Substitutions in a minibinder against a Campylobacter protein

The target is an Immunity protein 40 domain-containing protein from Campylobacter.

Target sequence: MNERNNFILIEELFFKNLNEIAYNYENVIKKIKVLELKGFVILGGDVIKYDGDTVKYTYDNWYFNPDEYSYDILKYSAQKAIDYIEKYNEIDKDCFYSLCVEKL

Starting minibinder sequence: MEEERKIAEELLRDFLEAYEKFKRGEISQSDLRAYMIRGLSILVEYPDIELTEEIREKAKKAVEVYESNPLLRKSAKLRWLVRKVKKMLGI

All structures and outcomes described here are computed predictions, and none has been tested by experiment.

The first variant changes the binder's serine 30 to aspartate, and it is predicted to outperform the starting design in binding the target. Ser30, in helix 2, only grazes target Tyr57 and Tyr59. Asp30 rests against Tyr57 and hydrogen bonds to its backbone and to Tyr59. The carboxylate reaches farther than a serine hydroxyl and is a good acceptor, which probably explains the gain. This variant becomes the current lead.

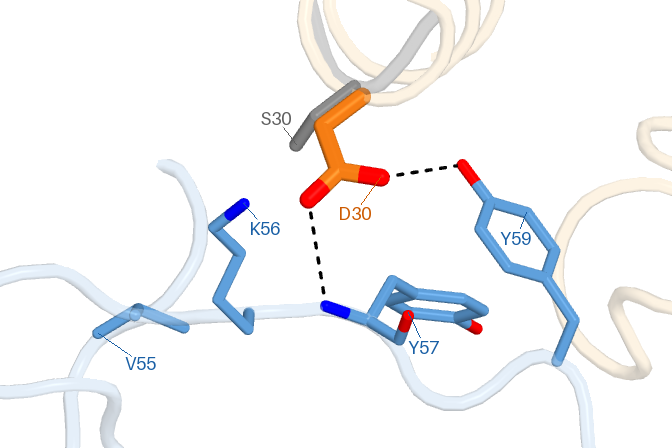
Serine 30 to aspartate, with the old side chain in gray, the new one in orange, and target Val55, Lys56, Tyr57 and Tyr59 in blue. The close-ups each come from a single predicted structure, whose polar contacts are dashed; only those that persist from model to model count as bonds in the text.

For arginine 38 to histidine with alanine 76 to lysine, the predicted binding outcome is a large loss against the current lead. The variant cannot be placed reliably on the target, so only the old contacts offer clues. In helix 2, Arg38 forms a salt bridge with target Glu11. In helix 5, Ala76 fits against target Gly44 and Gly45, where a lysine may have too little room. Either substitution could be responsible.

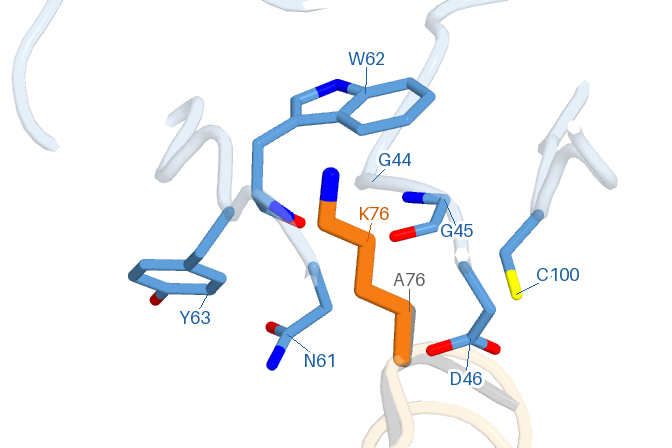
Alanine 76 to lysine, with the variant laid onto the earlier design's pose near target Gly44, Gly45 and Asp46.

The computed effect on binding of arginine 38 to proline with arginine 83 to proline is severely detrimental. Pro38 gives up target Glu11 and Leu13 and just brushes Asn19, while Pro83, in helix 5, loses the salt bridge to target Glu102. The binder also shifts on the target. Proline lacks the backbone NH that a helix uses for hydrogen bonding, so distorted helices may add to the cost.

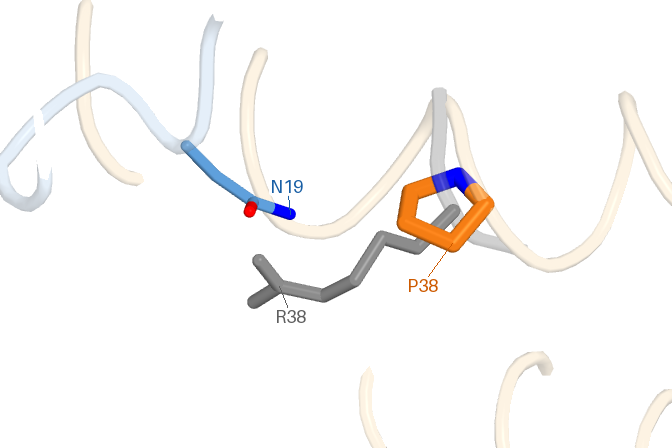
Arginine 38 to proline near target Asn19, with the old binder laid onto the new pose.

Lysine 77 to glutamate with tryptophan 80 to tyrosine, both in helix 5, gives a large predicted impairment. Lys77 lies against target Glu20 and Cys100 and makes a backbone hydrogen bond to Asp46, whereas Glu77 hardly reaches the target. Tyr80 keeps the tryptophan's contact with target Cys100. Repulsion between the new glutamate and this acidic patch is a plausible cause, though the tyrosine may contribute.

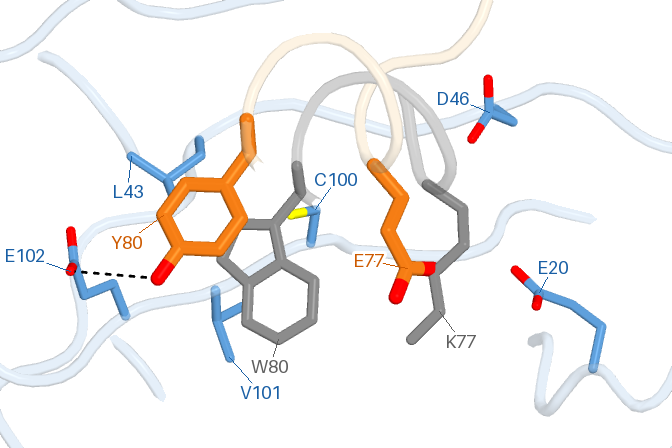
Tryptophan 80 to tyrosine and lysine 77 to glutamate, with target Glu20, Leu43, Asp46 and Cys100.

With arginine 33 to lysine and arginine 79 to tyrosine, the binder is expected to bind about as strongly as the current lead, which stays in place. In helix 2, Lys33 forms a salt bridge with target Asp46 where the arginine paired with Glu20. In helix 5, Tyr79 stays against target Tyr63 but drops the hydrogen bonds to Asn61 and the Trp62 backbone. The pose moves, and new contacts, such as a hydrogen bond from binder Trp80 to the backbone of target Leu43, may compensate.

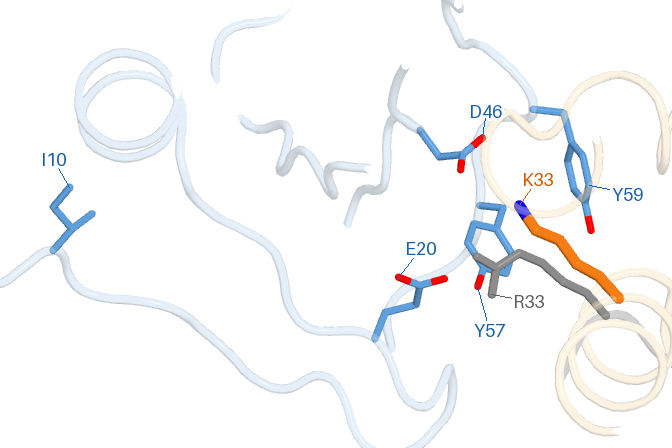
Arginine 33 to lysine, with target Glu20, Asp46, Tyr57 and Tyr59.

A variant carrying arginine 38 to lysine and glutamate 45 to tryptophan roughly matches the current lead in predicted binding and is not kept. Lys38 makes no lasting contact, giving up target Glu11 and Leu13, while Trp45, farther along helix 2, lies on target Leu18 as the glutamate did. The salt bridge from binder Arg38 therefore looks dispensable, unless the tryptophan masks its loss.

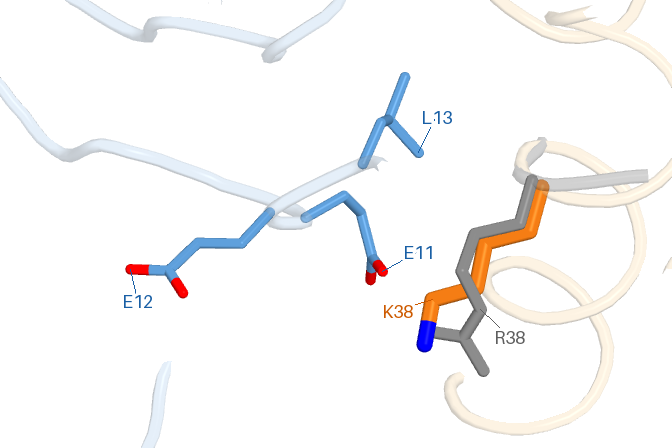
Arginine 38 to lysine, with target Glu11, Glu12 and Leu13.

For isoleucine 37 to valine with lysine 77 to arginine, the modelled binding outcome is a gain over the current lead. Position 37, in helix 2, only skims the target with either side chain. Arg77 keeps the backbone hydrogen bond to target Asp46 and trades contact with Glu20 and Cys100 for a hydrogen bond to the Leu18 backbone. Elsewhere, binder Glu45 gains a hydrogen bond to target Asn17, and binder Arg38 loses its salt bridge. Arginine's longer reach and extra donors may suit the target's backbone carbonyls, but the credit cannot be divided. Both substitutions join Asp30 in the current lead.

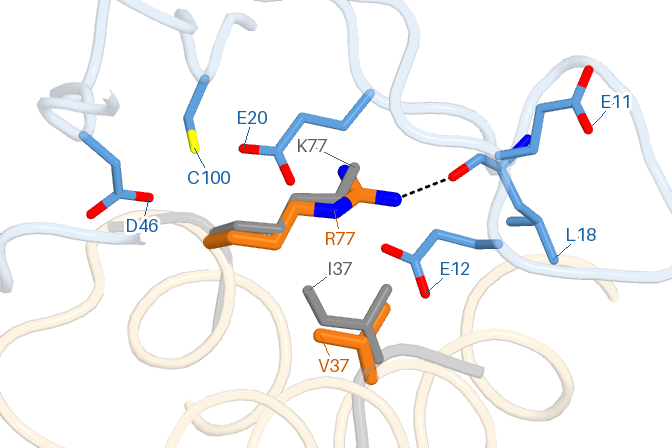
Lysine 77 to arginine and isoleucine 37 to valine, with target Glu12, Leu18, Glu20 and Asp46.

The predicted effect on binding of aspartate 30 to glutamate with arginine 77 back to lysine is detrimental. Glu30 keeps the charge but loses the hydrogen bonds to target Tyr57 and Tyr59, suggesting that an extra methylene puts the carboxylate out of position. Lys77 returns to target Glu20 and gives up the Leu18 backbone. Each substitution is conservative, yet each removes hydrogen bonding, and either could matter.

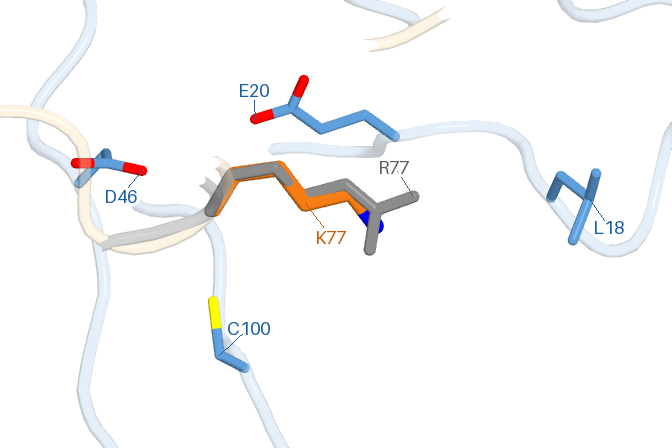
Arginine 77 to lysine, with target Leu18, Glu20, Asp46 and Cys100.

Arginine 33 to lysine with serine 41 to valine, both in helix 2, is predicted to be a wash, and neither is carried forward. Lys33 still lies against and hydrogen bonds to target Tyr57, but lacks the arginine's salt bridges to Glu20 and Asp46. Val41 loses the serine's contact with target Leu18. The contacts alone would suggest a decline, so perhaps a positive charge near the acidic patch is enough.

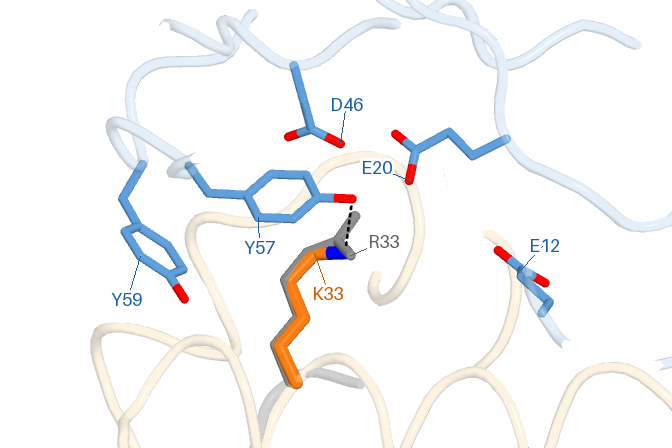
Arginine 33 to lysine, with target Glu12, Glu20, Asp46 and Tyr57.

With serine 41 to glutamate and leucine 71 to valine, the variant is computed to bind far less strongly than the current lead. Glu41 leaves target Leu18 and finds no stable partner, while Val71, in helix 4, still meets target Tyr59. Binder Leu11 and Ile42 also lose target Phe14 and Phe15, respectively. A carboxylate may be unwelcome beside these hydrophobic residues, or the shorter valine may cover the tyrosine less well.

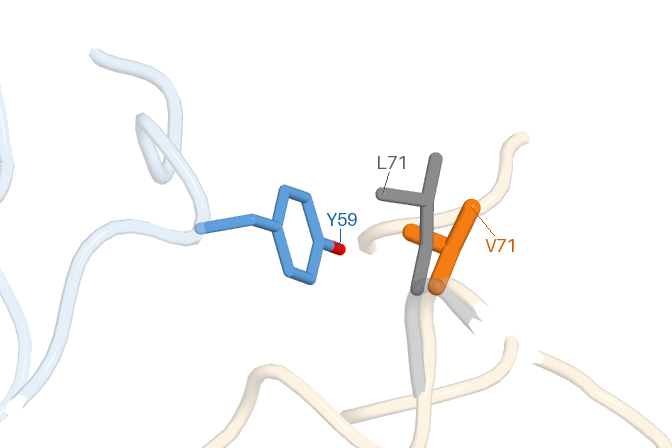
Leucine 71 to valine, with target Tyr59.

The binder carrying aspartate 30 to asparagine and arginine 79 to lysine falls far short of the current lead in predicted binding. Asn30 keeps the hydrogen bond to target Tyr59 but loses that to the Tyr57 backbone, possibly because an acceptor oxygen has become a donor group. Lys79 remains on target Tyr63 without the hydrogen bonds to Asn61 and Trp62. The earlier Tyr79 variant lost those same bonds at no net cost, so their absence is not a sufficient explanation.

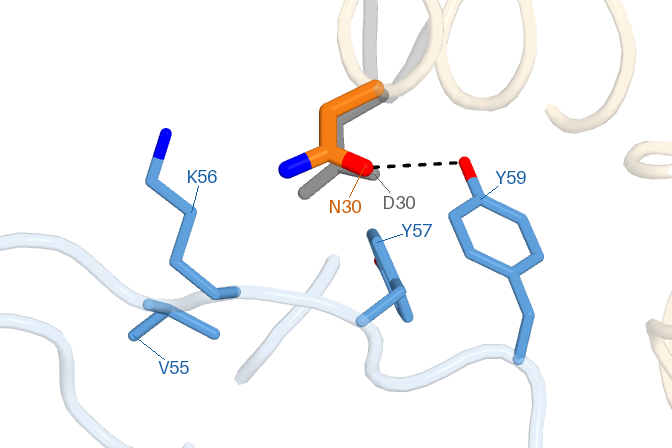
Aspartate 30 to asparagine, with target Val55, Lys56, Tyr57 and Tyr59.

For serine 41 to phenylalanine with leucine 71 to isoleucine, the expected binding outcome is a wash, leaving the current lead unchanged. Phe41 touches target Asn17 as well as Leu18, and Ile71 preserves the contact with target Tyr59. Position 41 apparently has room for a ring, which makes size an unlikely reason for the Glu41 variant's decline.

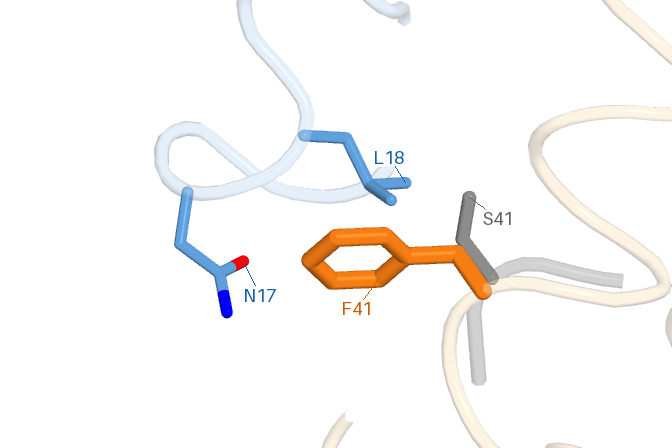
Serine 41 to phenylalanine, with target Asn17 and Leu18.

The modelled effect on binding of arginine 33 to valine with tyrosine 46 to valine is strongly detrimental. Val33 still touches target Tyr57 and Tyr59, but cannot hydrogen bond to Tyr57 or pair with Glu20 and Asp46. In a binder loop, Val46 loses the tyrosine's contact with target Phe15. Binder Asp30 also lets go of target Tyr57. Charged and aromatic interactions disappear together, and both losses may count.

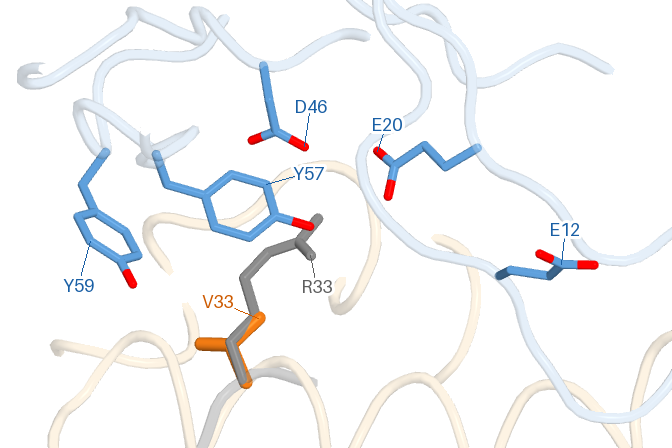
Arginine 33 to valine, with target Glu12, Glu20, Asp46, Tyr57 and Tyr59.

Arginine 33 to tyrosine with arginine 79 to isoleucine gives a predicted impairment. Tyr33 stays against target Tyr57 and Ile79 against target Tyr63, but the arginines' salt bridges and hydrogen bonds are gone. New hydrogen bonds from binder Ser75 and Trp80 apparently do not make up the difference. Since the Lys33 variants held level, losing the positive charge at 33 is a reasonable suspect.

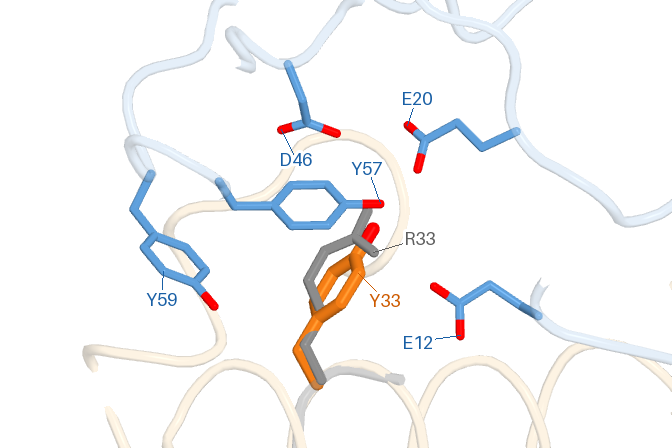
Arginine 33 to tyrosine, with target Glu20, Asp46, Tyr57 and Tyr59.

With valine 37 to asparagine and tyrosine 46 to threonine, the variant is predicted to bind much less strongly than the current lead. Where Val37 merely brushed target Glu12, Asn37 hydrogen bonds to the backbone of target Asn19. However, Thr46 loses target Phe15, as does binder Ile42. Both variants lacking Tyr46 fare badly, which suggests that its ring matters, although neither changes it alone.

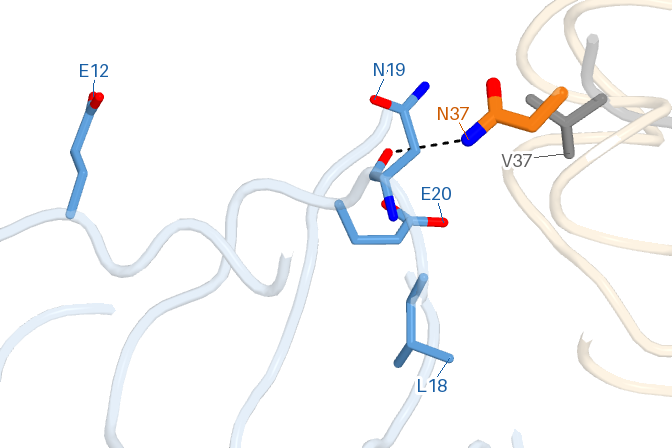
Valine 37 to asparagine, with target Glu12, Leu18, Asn19 and Glu20.

A variant carrying glutamate 45 to alanine and tryptophan 80 to leucine outperforms the current lead in computed binding. Ala45 exchanges a hydrogen bond to target Asn17 for contact with Leu18, and Leu80 exchanges a hydrogen bond to target Glu102 for contact with Leu43. Binder Arg77 moves its hydrogen bond from the backbone of target Leu18 to that of Leu99 and settles against Cys100. Exposed hydrogen bonds compete with water, so nonpolar contact may be worth more here, though either substitution could supply the gain. Both enter the current lead.

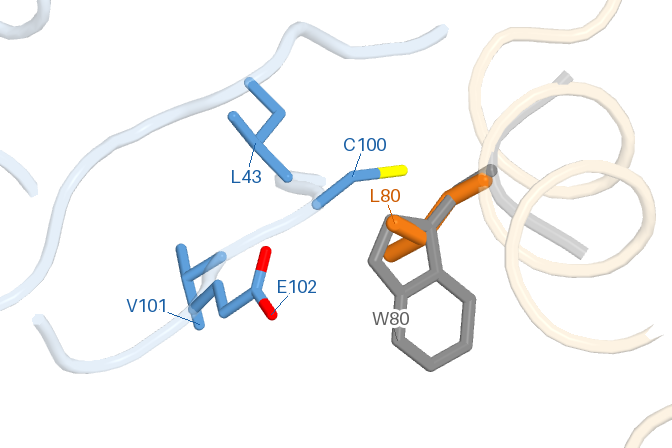
Tryptophan 80 to leucine, with target Leu43, Cys100, Val101 and Glu102.

The expected effect on binding of aspartate 30 to tyrosine with arginine 77 to lysine is highly detrimental. Tyr30 lies against target Val55 and Tyr57 without the aspartate's hydrogen bonds. Lys77 picks up target Glu20 but loses the bond to the Leu99 backbone. At these positions, added surface contact seems a poor replacement for well-aligned polar groups.

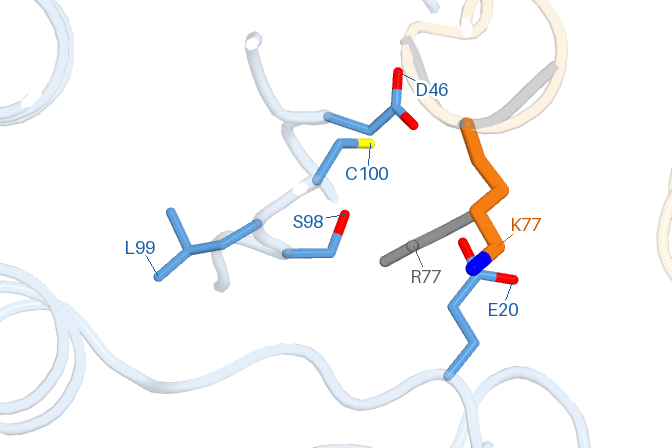
Arginine 77 to lysine, with target Glu20, Asp46, Leu99 and Cys100.

For lysine 74 to isoleucine with arginine 83 to phenylalanine, the predicted effect on binding is very unfavorable. In the current lead, Lys74 in helix 4 lies along target Tyr59 and makes a backbone hydrogen bond to Asn61, while binder Arg83 pairs with target Glu102. Phenylalanine cannot form that salt bridge, but no trustworthy model of the complex emerges, so the cause remains uncertain.

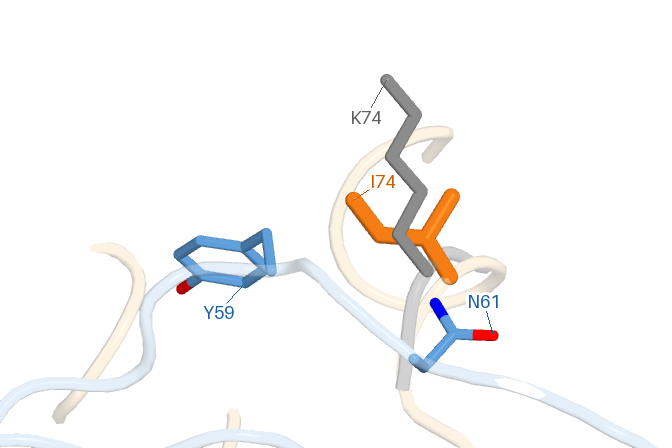
Lysine 74 to isoleucine, with target Tyr59 and Asn61.

Alanine 45 to tyrosine, on its own, is a predicted wash and is not adopted. Tyr45 rests on target Leu18 just as alanine does, so the position appears to accept a large ring without profiting from it.

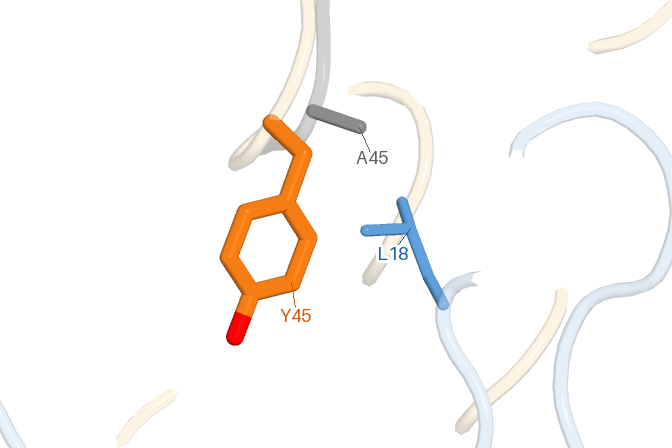
Alanine 45 to tyrosine, with target Leu18.

The best design overall combines serine 30 to aspartate, isoleucine 37 to valine, glutamate 45 to alanine, lysine 77 to arginine and tryptophan 80 to leucine. It is predicted to bind far better than the starting design, and its interface is modelled with confidence.

Final sequence: MEEERKIAEELLRDFLEAYEKFKRGEISQDDLRAYMVRGLSILVAYPDIELTEEIREKAKKAVEVYESNPLLRKSARLRLLVRKVKKMLGI

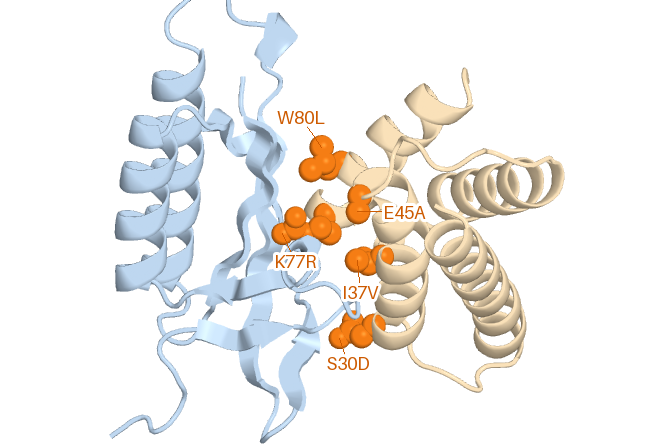
The whole final complex, with the target in pale blue, the binder in pale orange and the side chains that differ from the start as orange spheres.

The predictions favor a binder that engages this target mainly through helices 2 and 5. The clearest preference is aspartate at binder position 30, hydrogen bonded to target Tyr57 and Tyr59, the only gain traced to a single substitution. Variants with glutamate, asparagine or tyrosine there all do worse, each alongside a second change. Positive charge is favored opposite the target's acidic residues: arginine or lysine at binder position 33 near target Glu20 and Asp46, arginine at 77 where it can also reach the target backbone, and arginine at 83 facing target Glu102. Binder Arg79 hydrogen bonds to target Asn61 and Trp62, though one variant with tyrosine there holds level.

Around these polar contacts, the predictions favor binder Tyr46 on target Phe15, leucine or isoleucine at 71 on target Tyr59, leucine at 80 on target Leu43, and a small alanine at 76 against target Gly44 and Gly45. Binder positions 41 and 45 accept uncharged side chains of quite different sizes. The changes to avoid in the binder, all inferred from paired substitutions, are glutamate at 41 or 77, an uncharged residue at 33 or 83, a small residue at 46, isoleucine at 74, a long side chain at 76, and proline within the interface helices.